Scientist: The target is a DUF4123 domain-containing protein from Pseudomonas.

Target sequence: MHDSQSRMSAMEKPIQSPFEQAPNPHLRCVILEATADPDLHRWLYQLAPDGIPQWAPLFLDTPYHSLADQGPALVMSNTSDQWSDYANALLSQSDAGCILYLESAQHWQAAIEHCQSLLSVRTEEHPDQLMRFFEPRWLEPLLMALSEGEKQAFLGPFSGLAWRNELGWRYTERNQPWDGTVQEPGWLWLGQQRRQEMERARLRLLAAEMAEGYRSVIDSSPAEEFVFTQLSNAYAAGVTQKAQYERWLRLTLSQGTQFWQSKPVNSILARQDLAISTKLDELESLSS

Starting minibinder: MSEEKYEKIKSLLLKDEDKLEELLAEMTQEEIKEFILYAYDKENKPILFNFIAVNYQFEKKRNR

Predicted starting complex, target first:
């Protein structure tokens, strides 16, 4: 019936942790990897409430099968509080995994196949590029770059997804019933244009984070757009890492939005023989 | 889980998967869980995941 505001707006208030909210009526599945905890498989079996856990090693039966012991595990909802506490602790870390809501256990096999279909995307250069869609650093920019129809296809048999970024928990849900289709691997196109859109989305996410952290010293409104503009200038100058973007923002705030165009600064930025970190060192020295 | 039973399952996993599947058909889920936790305590992780993978494929065939 009603579009929820979480369906229509990623800019609404962050949700509370899914583990601390009233229970969702749908089955709360998770994707986790042994890279987050080398003892993951032990805890899967030890914390299962009855018998063996219901789960799938997502790399098994894919071209990535040789990495299956280190790869993503899709784990079905269970009633163990100990499992829920364990999963919450891991999923509250950035990039550790995500939560996927399933309406019915009858869809479990389709859910496994759907997740496996997302592991291989198609690009101009490769028919089967690995895509770690379950890591929030890839998940969220991808969702921001997809059309509404593509988001519905991405969700497949899942009614919703939750994940954590640096500012809190995020949630999205389908706005149309699942059509019952399980796609073949490689159905998702991730060409150069879409990768550029994802990079722009990453800069927006970083700008939102930095706008929150520097709110008290930013007079422009909206602060997020101000920061996004400055990070875009940094990107054009060759900045690639979060810490470097933050140094650039601090220079902007201390020296003005046009600091990078001044003659001494422009000369340093034009140097082809300097790494960007060295350029930033020199720019910071000029201001002392 | 006895050392003898552990070694039997491990041997079948390495050498005779068809007989392992026959044994799996007769094991309870608790017995399977006991093997996995026993194997994990011995820190034999390459063997452990191979068993997990075989059991996963076996269950997939039965539930198909």
């Amino acid at each position: 019936m009603h579009d929820s505001q979480s369906r229509m707006s990623a800019m609404e208030k962050p949700i509370q942790s899914p583990f601390e909210q009233a229970p969702n009526p749908h089955l709360r599945c998770v994707i986790l990897e042994a890279t987050a905890d080398p003892d993951l498989h032990r805890w899967l079996y030890q914390l299962a409430p009855d018998g063996i856990p219901q789960w799938a090693p997502l790399f098994l039966d894919t071209p990535y099968h040789s990495l299956a012991d280190q790869g993503p595990a899709l784990v079905m909802s269970n009633t163990s509080d100990q499992w829920s506490d364990y999963a919450n602790a891991l999923l509250s870390q950035s990039d550790a995994g995500c939560i996927l809501y399933l309406e019915s256990a009858q869809h479990w096999q389709a859910a496994i196949e759907h997740c496996q279909s997302l592991l291989s995307v198609r690009t101009e250069e490769h028919p089967d590029q690995l895509m770690r869609f379950f890591e929030p650093r890839w998940l969220e920019p991808l969702l921001m770059a997809l059309s509404e129809g593509e988001k519905q296809a991405f969700l497949g048999p899942f009614s919703g997804l939750a994940w954590r970024n640096e500012l809190g928990w995020r949630y999205t849900e389908r706005n149309q019933p699942w059509d019952g289709t399980v796609q073949e691997p490689g159905w998702l196109w991730l060409g150069q244009q879409r990768r550029q859109e994802m990079e722009r989305a990453r800069l927006r996410l970083l700008a939102a984070e930095m706008a929150e952290g520097y709110r008290s010293v930013i007079d422009s409104s909206p602060a997020e757009e101000f920061v996004f503009t400055q990070l875009s200038n940094a990107y054009a100058a060759g900045v690639t890492q979060k810490a470097q973007y933050e140094r650039w923002l601090r220079l902007t705030l201390s020296q003005g939005t046009q600091f990078w165009q001044s003659k001494p600064v422009n000369s340093i930025l034009a140097r082809q023989d300097l790494a960007i970190s060295t350029k930033l060192d020199e720019l910071e020295s000029l201001s002392s | 889980m006895s050392e003898e039973k552990y070694e039997k399952i491990k041997s079948l996993l390495l050498k005779d998967e068809d007989k392992l599947e026959e044994l799996l058909a007769e094991m309870t889920q608790e017995e399977i869980k006991e093997f996995i936790l026993y194997a994990y305590d011995k820190e034999n992780k390459p063997i452990l995941f191979n068993f997990i993978a075989v059991n996963y494929q076996f269950e997939k065939k039965r539930n198909r």

All structures and binding effects here are computed, and only experiments could confirm them.

The first step makes the binder substitutions E30->M, I32->Y and D41->S. E30 hydrogen-bonds to the target's G51 backbone, I32 rests against target I52, and D41 forms a salt bridge with target R42. Is that predicted to be favourable or unfavourable for binding?

Colleague: Strongly unfavourable, so the starting design remains the parent. The variant has no reliable placement. Losing the acids or crowding position 32 could each be responsible.

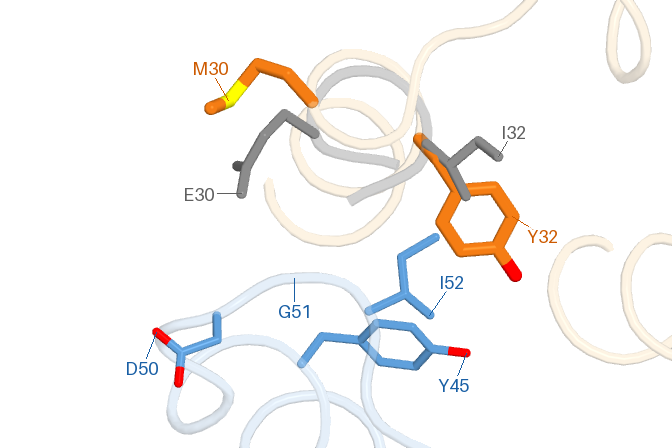
Binder I32->Y and E30->M near target Y45, G51 and I52, with old side chains gray, new ones orange and target residues blue. Dashes in these pictures mark polar contacts in a single prediction; a bond that most other predictions lack is treated as absent in the text.

Scientist: Binder Q57 lies against target L60 and hydrogen-bonds to target D61. If I introduce Q57->A with E30->L, giving up E30's bond to G51, does predicted binding go down?

Colleague: Yes, it drops. Neither new residue keeps a lasting contact. Alanine is probably too short, and leucine's side chain cannot hydrogen-bond.

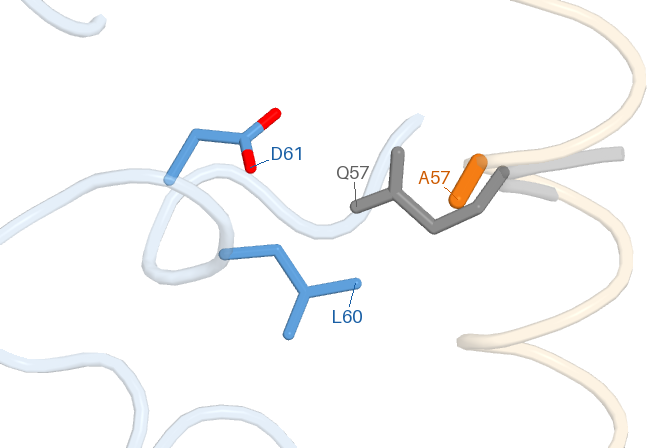
Binder Q57->A beside target L60 and D61.

Scientist: Binder K33 hydrogen-bonds to the backbone of target Y45 and A48, and binder F49 nestles among target H41, P57, A68 and D69. Is K33->R with F49->Y a predicted gain in affinity?

Colleague: No, it is a large loss, and the binding position becomes uncertain. Both replacements are bulkier, so either may overfill its site.

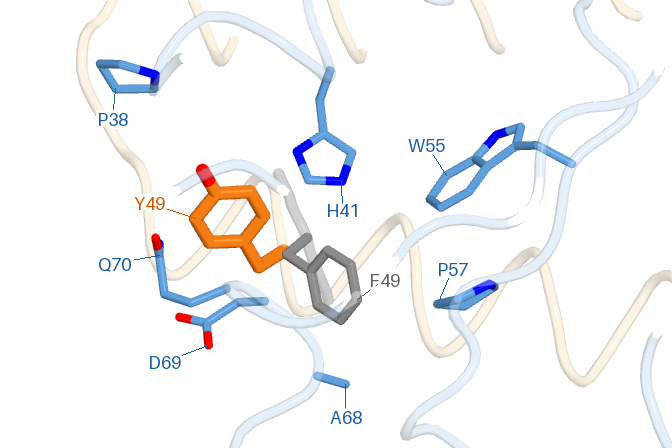
Binder F49->Y among target H41, P57, A68 and D69.

Scientist: Binder Q29 touches target I52, while binder Y40 lies along target D39 and R42 and hydrogen-bonds to D39. How does the model rate Q29->L with Y40->H?

Colleague: Very unfavourably. No dependable complex emerges, so there are no new contacts to explain why.

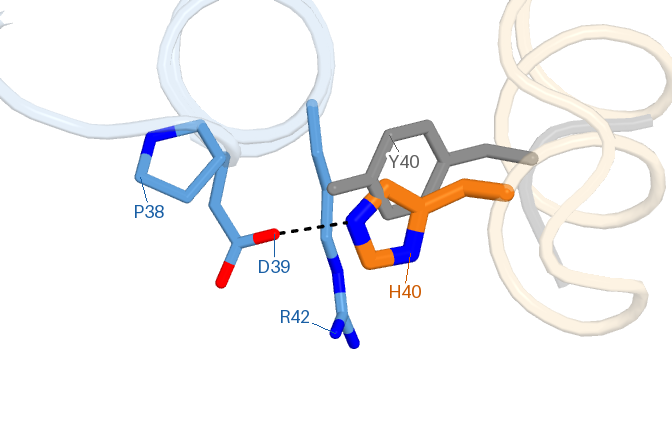
Binder Y40->H near target D39 and R42.

Scientist: The binder's own I52 sits against target Y45 and W55, near F49 in its pocket. If I introduce F49->L and I52->L, is binding expected to fall?

Colleague: Yes, sharply, and the binder has no clear place to sit. Both positions stay hydrophobic, which suggests that shape matters: leucine lacks phenylalanine's flat ring and branches differently from isoleucine.

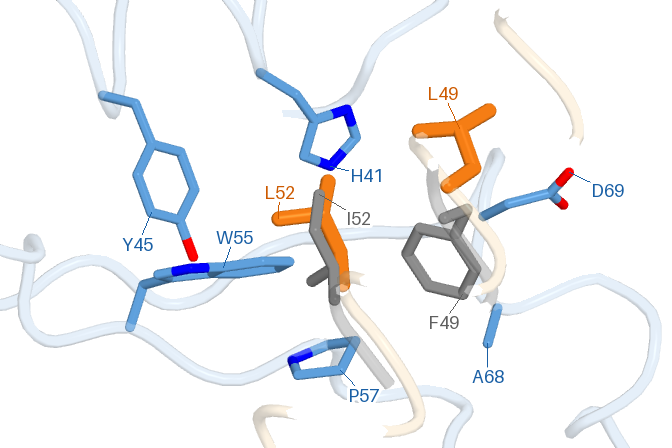
Binder F49->L and I52->L near target H41, Y45, W55 and P57.

Scientist: Back to binder Q29, against target I52, and Y40, along target D39 and R42. Do Q29->K and Y40->L raise predicted affinity?

Colleague: No, they reduce it. K29 still touches target I52, and L40 contacts R42, hydrogen-bonding through its own backbone. But position 40 loses D39, and binder E30, K33 and L37 lose their links to target G51, A48 and Q46, respectively. That helix may be seated less well.

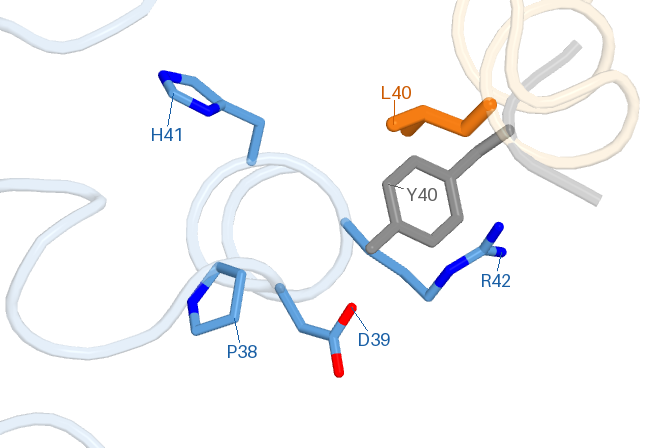
Binder Y40->L near target D39 and R42.

Scientist: Binder L37 leans on target Q46. Is L37->Y, together with F49->I in the pocket by target H41 and P57, favourable in the predictions?

Colleague: It is highly unfavourable, with no trustworthy arrangement. Tyrosine may be too large at 37, or isoleucine may fill the pocket poorly.

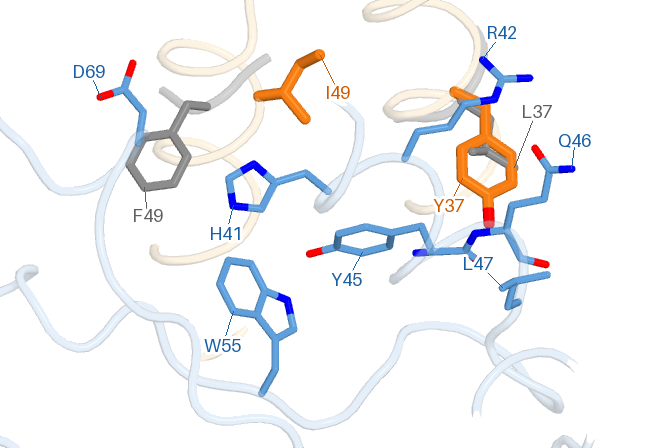
Binder F49->I and L37->Y, overlaid on the parent's pose, near target H41, Y45 and Q46.

Scientist: If I introduce only Y40->D, removing the ring beside target D39 and R42, does computed binding go down?

Colleague: No, it goes up, and this becomes the parent. D40 touches R42 and forms a salt bridge with it. Binder K45 gains a bridge to target D39, binder L37 reaches R42, and binder I52 reaches target H41. These gains seem to outweigh placing D40 near the like-charged D39 and losing E30's bond to G51.

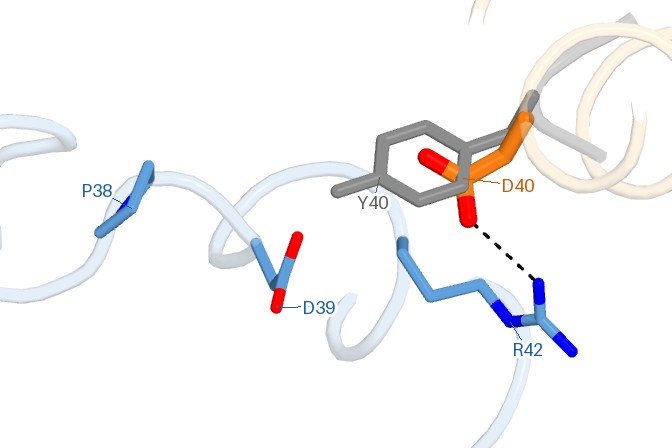
Binder Y40->D near target D39 and R42.

Scientist: Binder A53 touches target L60, N55 has no regular partner, and Q57 meets target L60 and D61. Do A53->V, N55->Y and Q57->Y bring a modelled affinity gain?

Colleague: Yes, affinity improves, and all three carry forward. V53 contacts L60, Y55 reaches target I52, and Y57 lies over L60 and D61 while keeping the hydrogen bond to D61. Binder L37 loses R42. Larger side chains plausibly bury more hydrophobic surface, though no single substitution can take the credit.

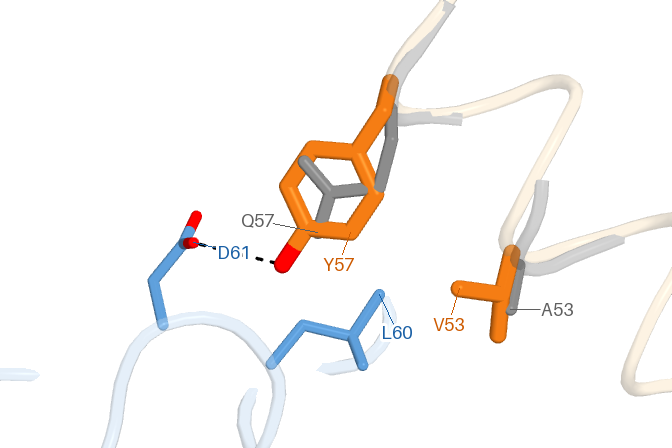
Binder Q57->Y and A53->V beside target L60 and D61.

Scientist: Next are S11->D, Y38->K and D40->Y. Binder S11 and Y38 make no sustained target contact, and D40 pairs with target R42. Favourable or unfavourable, as predicted?

Colleague: Unfavourable, so the parent stays. Y40 regains the hydrogen bond to D39 and rests on D39 and R42, but the D40 and K45 salt bridges are gone. That may be the cost, although D11 and K38, which don't engage the target, could act through the binder's fold.

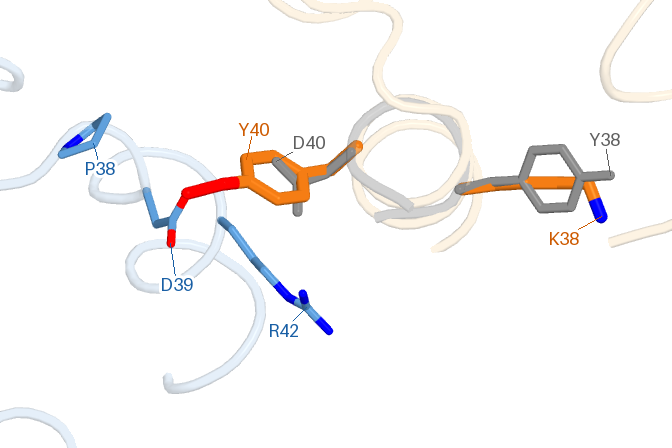
Binder D40->Y and Y38->K near target D39 and R42.

Scientist: Binder I32 touches target I52, binder K45 pairs with target D39, and binder I52 contacts target H41, Y45 and W55. If I introduce I32->L, K45->R and I52->T, does predicted binding weaken?

Colleague: Yes, greatly, and the binder adopts another pose. L32 loses contact. R45 pairs with target E135 and makes a backbone hydrogen bond with W138, but lies near the like-charged R132. T52 hydrogen-bonds to target E33 and R132 and touches F59, L67 and Q70. A small polar residue may suit the original aromatic patch poorly, but its effect isn't isolated.

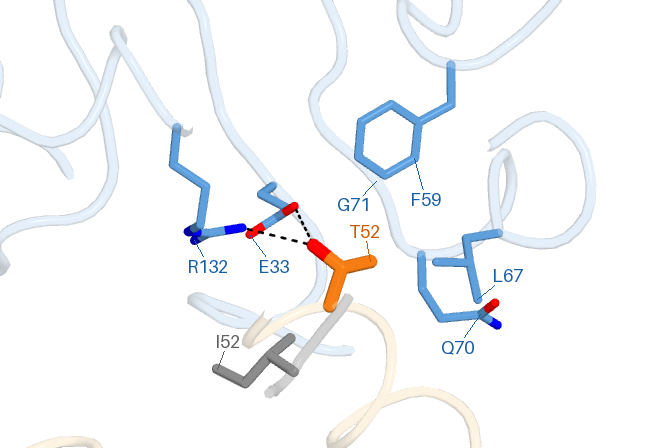
Binder I52->T near target E33, F59, L67, Q70 and R132, with the parent overlaid on the variant's pose.

Scientist: Binder L48 just grazes target H41, F49 fills its pocket, and Y56 lies across target A56, P57 and L60. Are L48->Y, F49->M and Y56->F expected to increase affinity?

Colleague: No, they cut it severely, leaving no credible docked position. Flexible methionine may replace the ring badly, though added bulk at 48 or the missing hydroxyl at 56 could also matter.

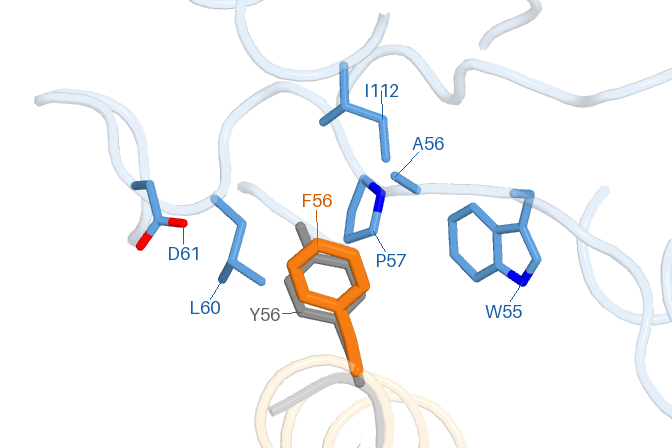
Binder Y56->F near target A56, P57 and L60.

Scientist: What is the prediction for D40->Y with L48->A, replacing the acid paired with target R42 and the leucine brushing target H41?

Colleague: Favourable, and this is the new parent. Y40 now rests against H41 and R42, with a backbone hydrogen bond to R42, while A48 stays clear. Binder L37 gains target Y45, binder I52 loses H41, and the K45 salt bridge survives. D40->Y accompanied a loss earlier, so context evidently matters. Trimming L48 may give the ring room beside H41.

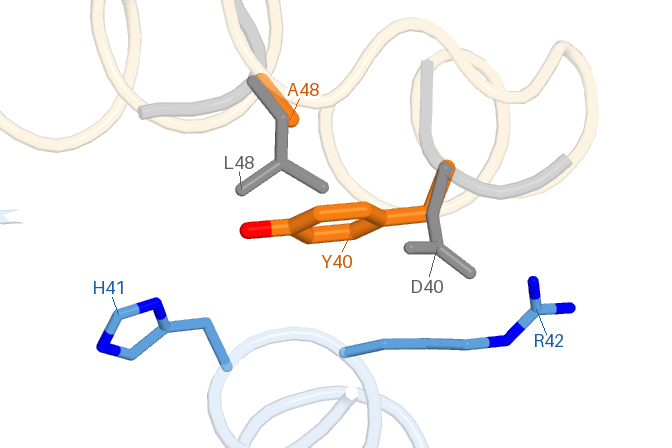
Binder D40->Y and L48->A near target H41 and R42.

Scientist: Binder E30 again bonds to the target's G51 backbone, and L37 contacts target Y45 and Q46. If I introduce E30->Y and L37->S, does modelled binding go down?

Colleague: Yes, steeply, and the placement is unresolved. Serine probably leaves Y45 poorly covered, though tyrosine at 30 may contribute.

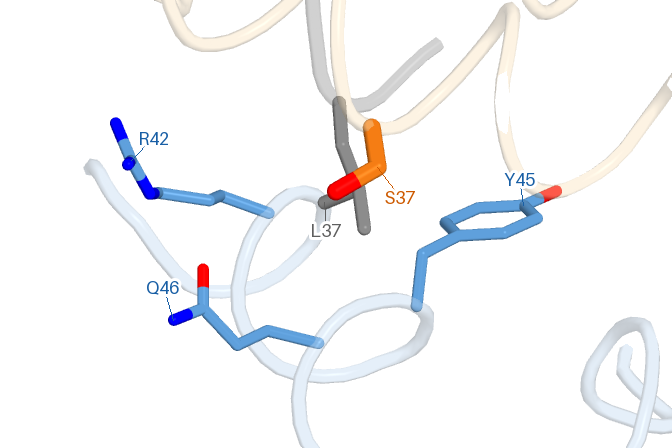
Binder L37->S, overlaid on the parent's pose, near target R42, Y45 and Q46.

Scientist: Which design is best overall?

Colleague: The current parent, carrying L48->A, A53->V, N55->Y and Q57->Y, with tyrosine restored at 40. It has a confidently modelled interface and is predicted to bind far better than the start.

Final sequence: MSEEKYEKIKSLLLKDEDKLEELLAEMTQEEIKEFILYAYDKENKPIAFNFIVVYYYFEKKRNR

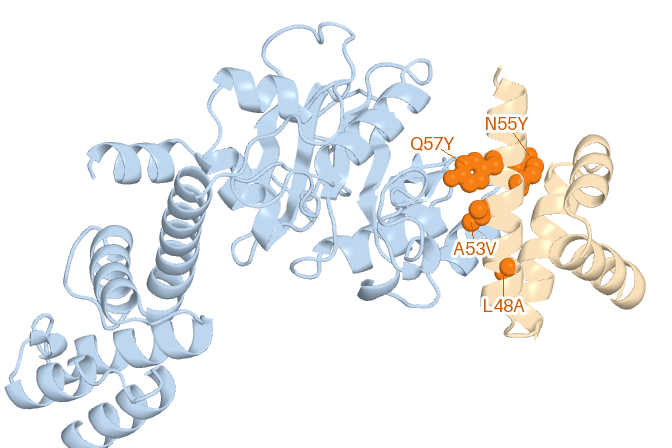
The whole final complex, with the target pale blue, the binder pale orange and side chains that differ from the start as orange spheres.

Scientist: What does this target want from a binder?

Colleague: The predictions favour closely fitted hydrophobic side chains on the binder's third and fourth helices. Binder F49 fills the pocket by target H41 and P57, and binder I36, L37 and I52 cover target Y45. Binder V53, Y56 and Y57 surround target L60, while Q29, I32 and Y55 meet target I52.

Around these, they favour complementary charges: binder D41 with target R42, K45 with target D39, and K60 with target D61. Binder K33 and E30 hydrogen-bond to the target's backbone around A48 and G51. Position 40 can take aspartate or tyrosine, with tyrosine doing best alongside a small residue at 48.

They argue against replacing binder F49, I52, L37 or E30, even with similar residues at 49 and 52, and against shortening position 57. Those substitutions always come with others, so each warning remains an inference.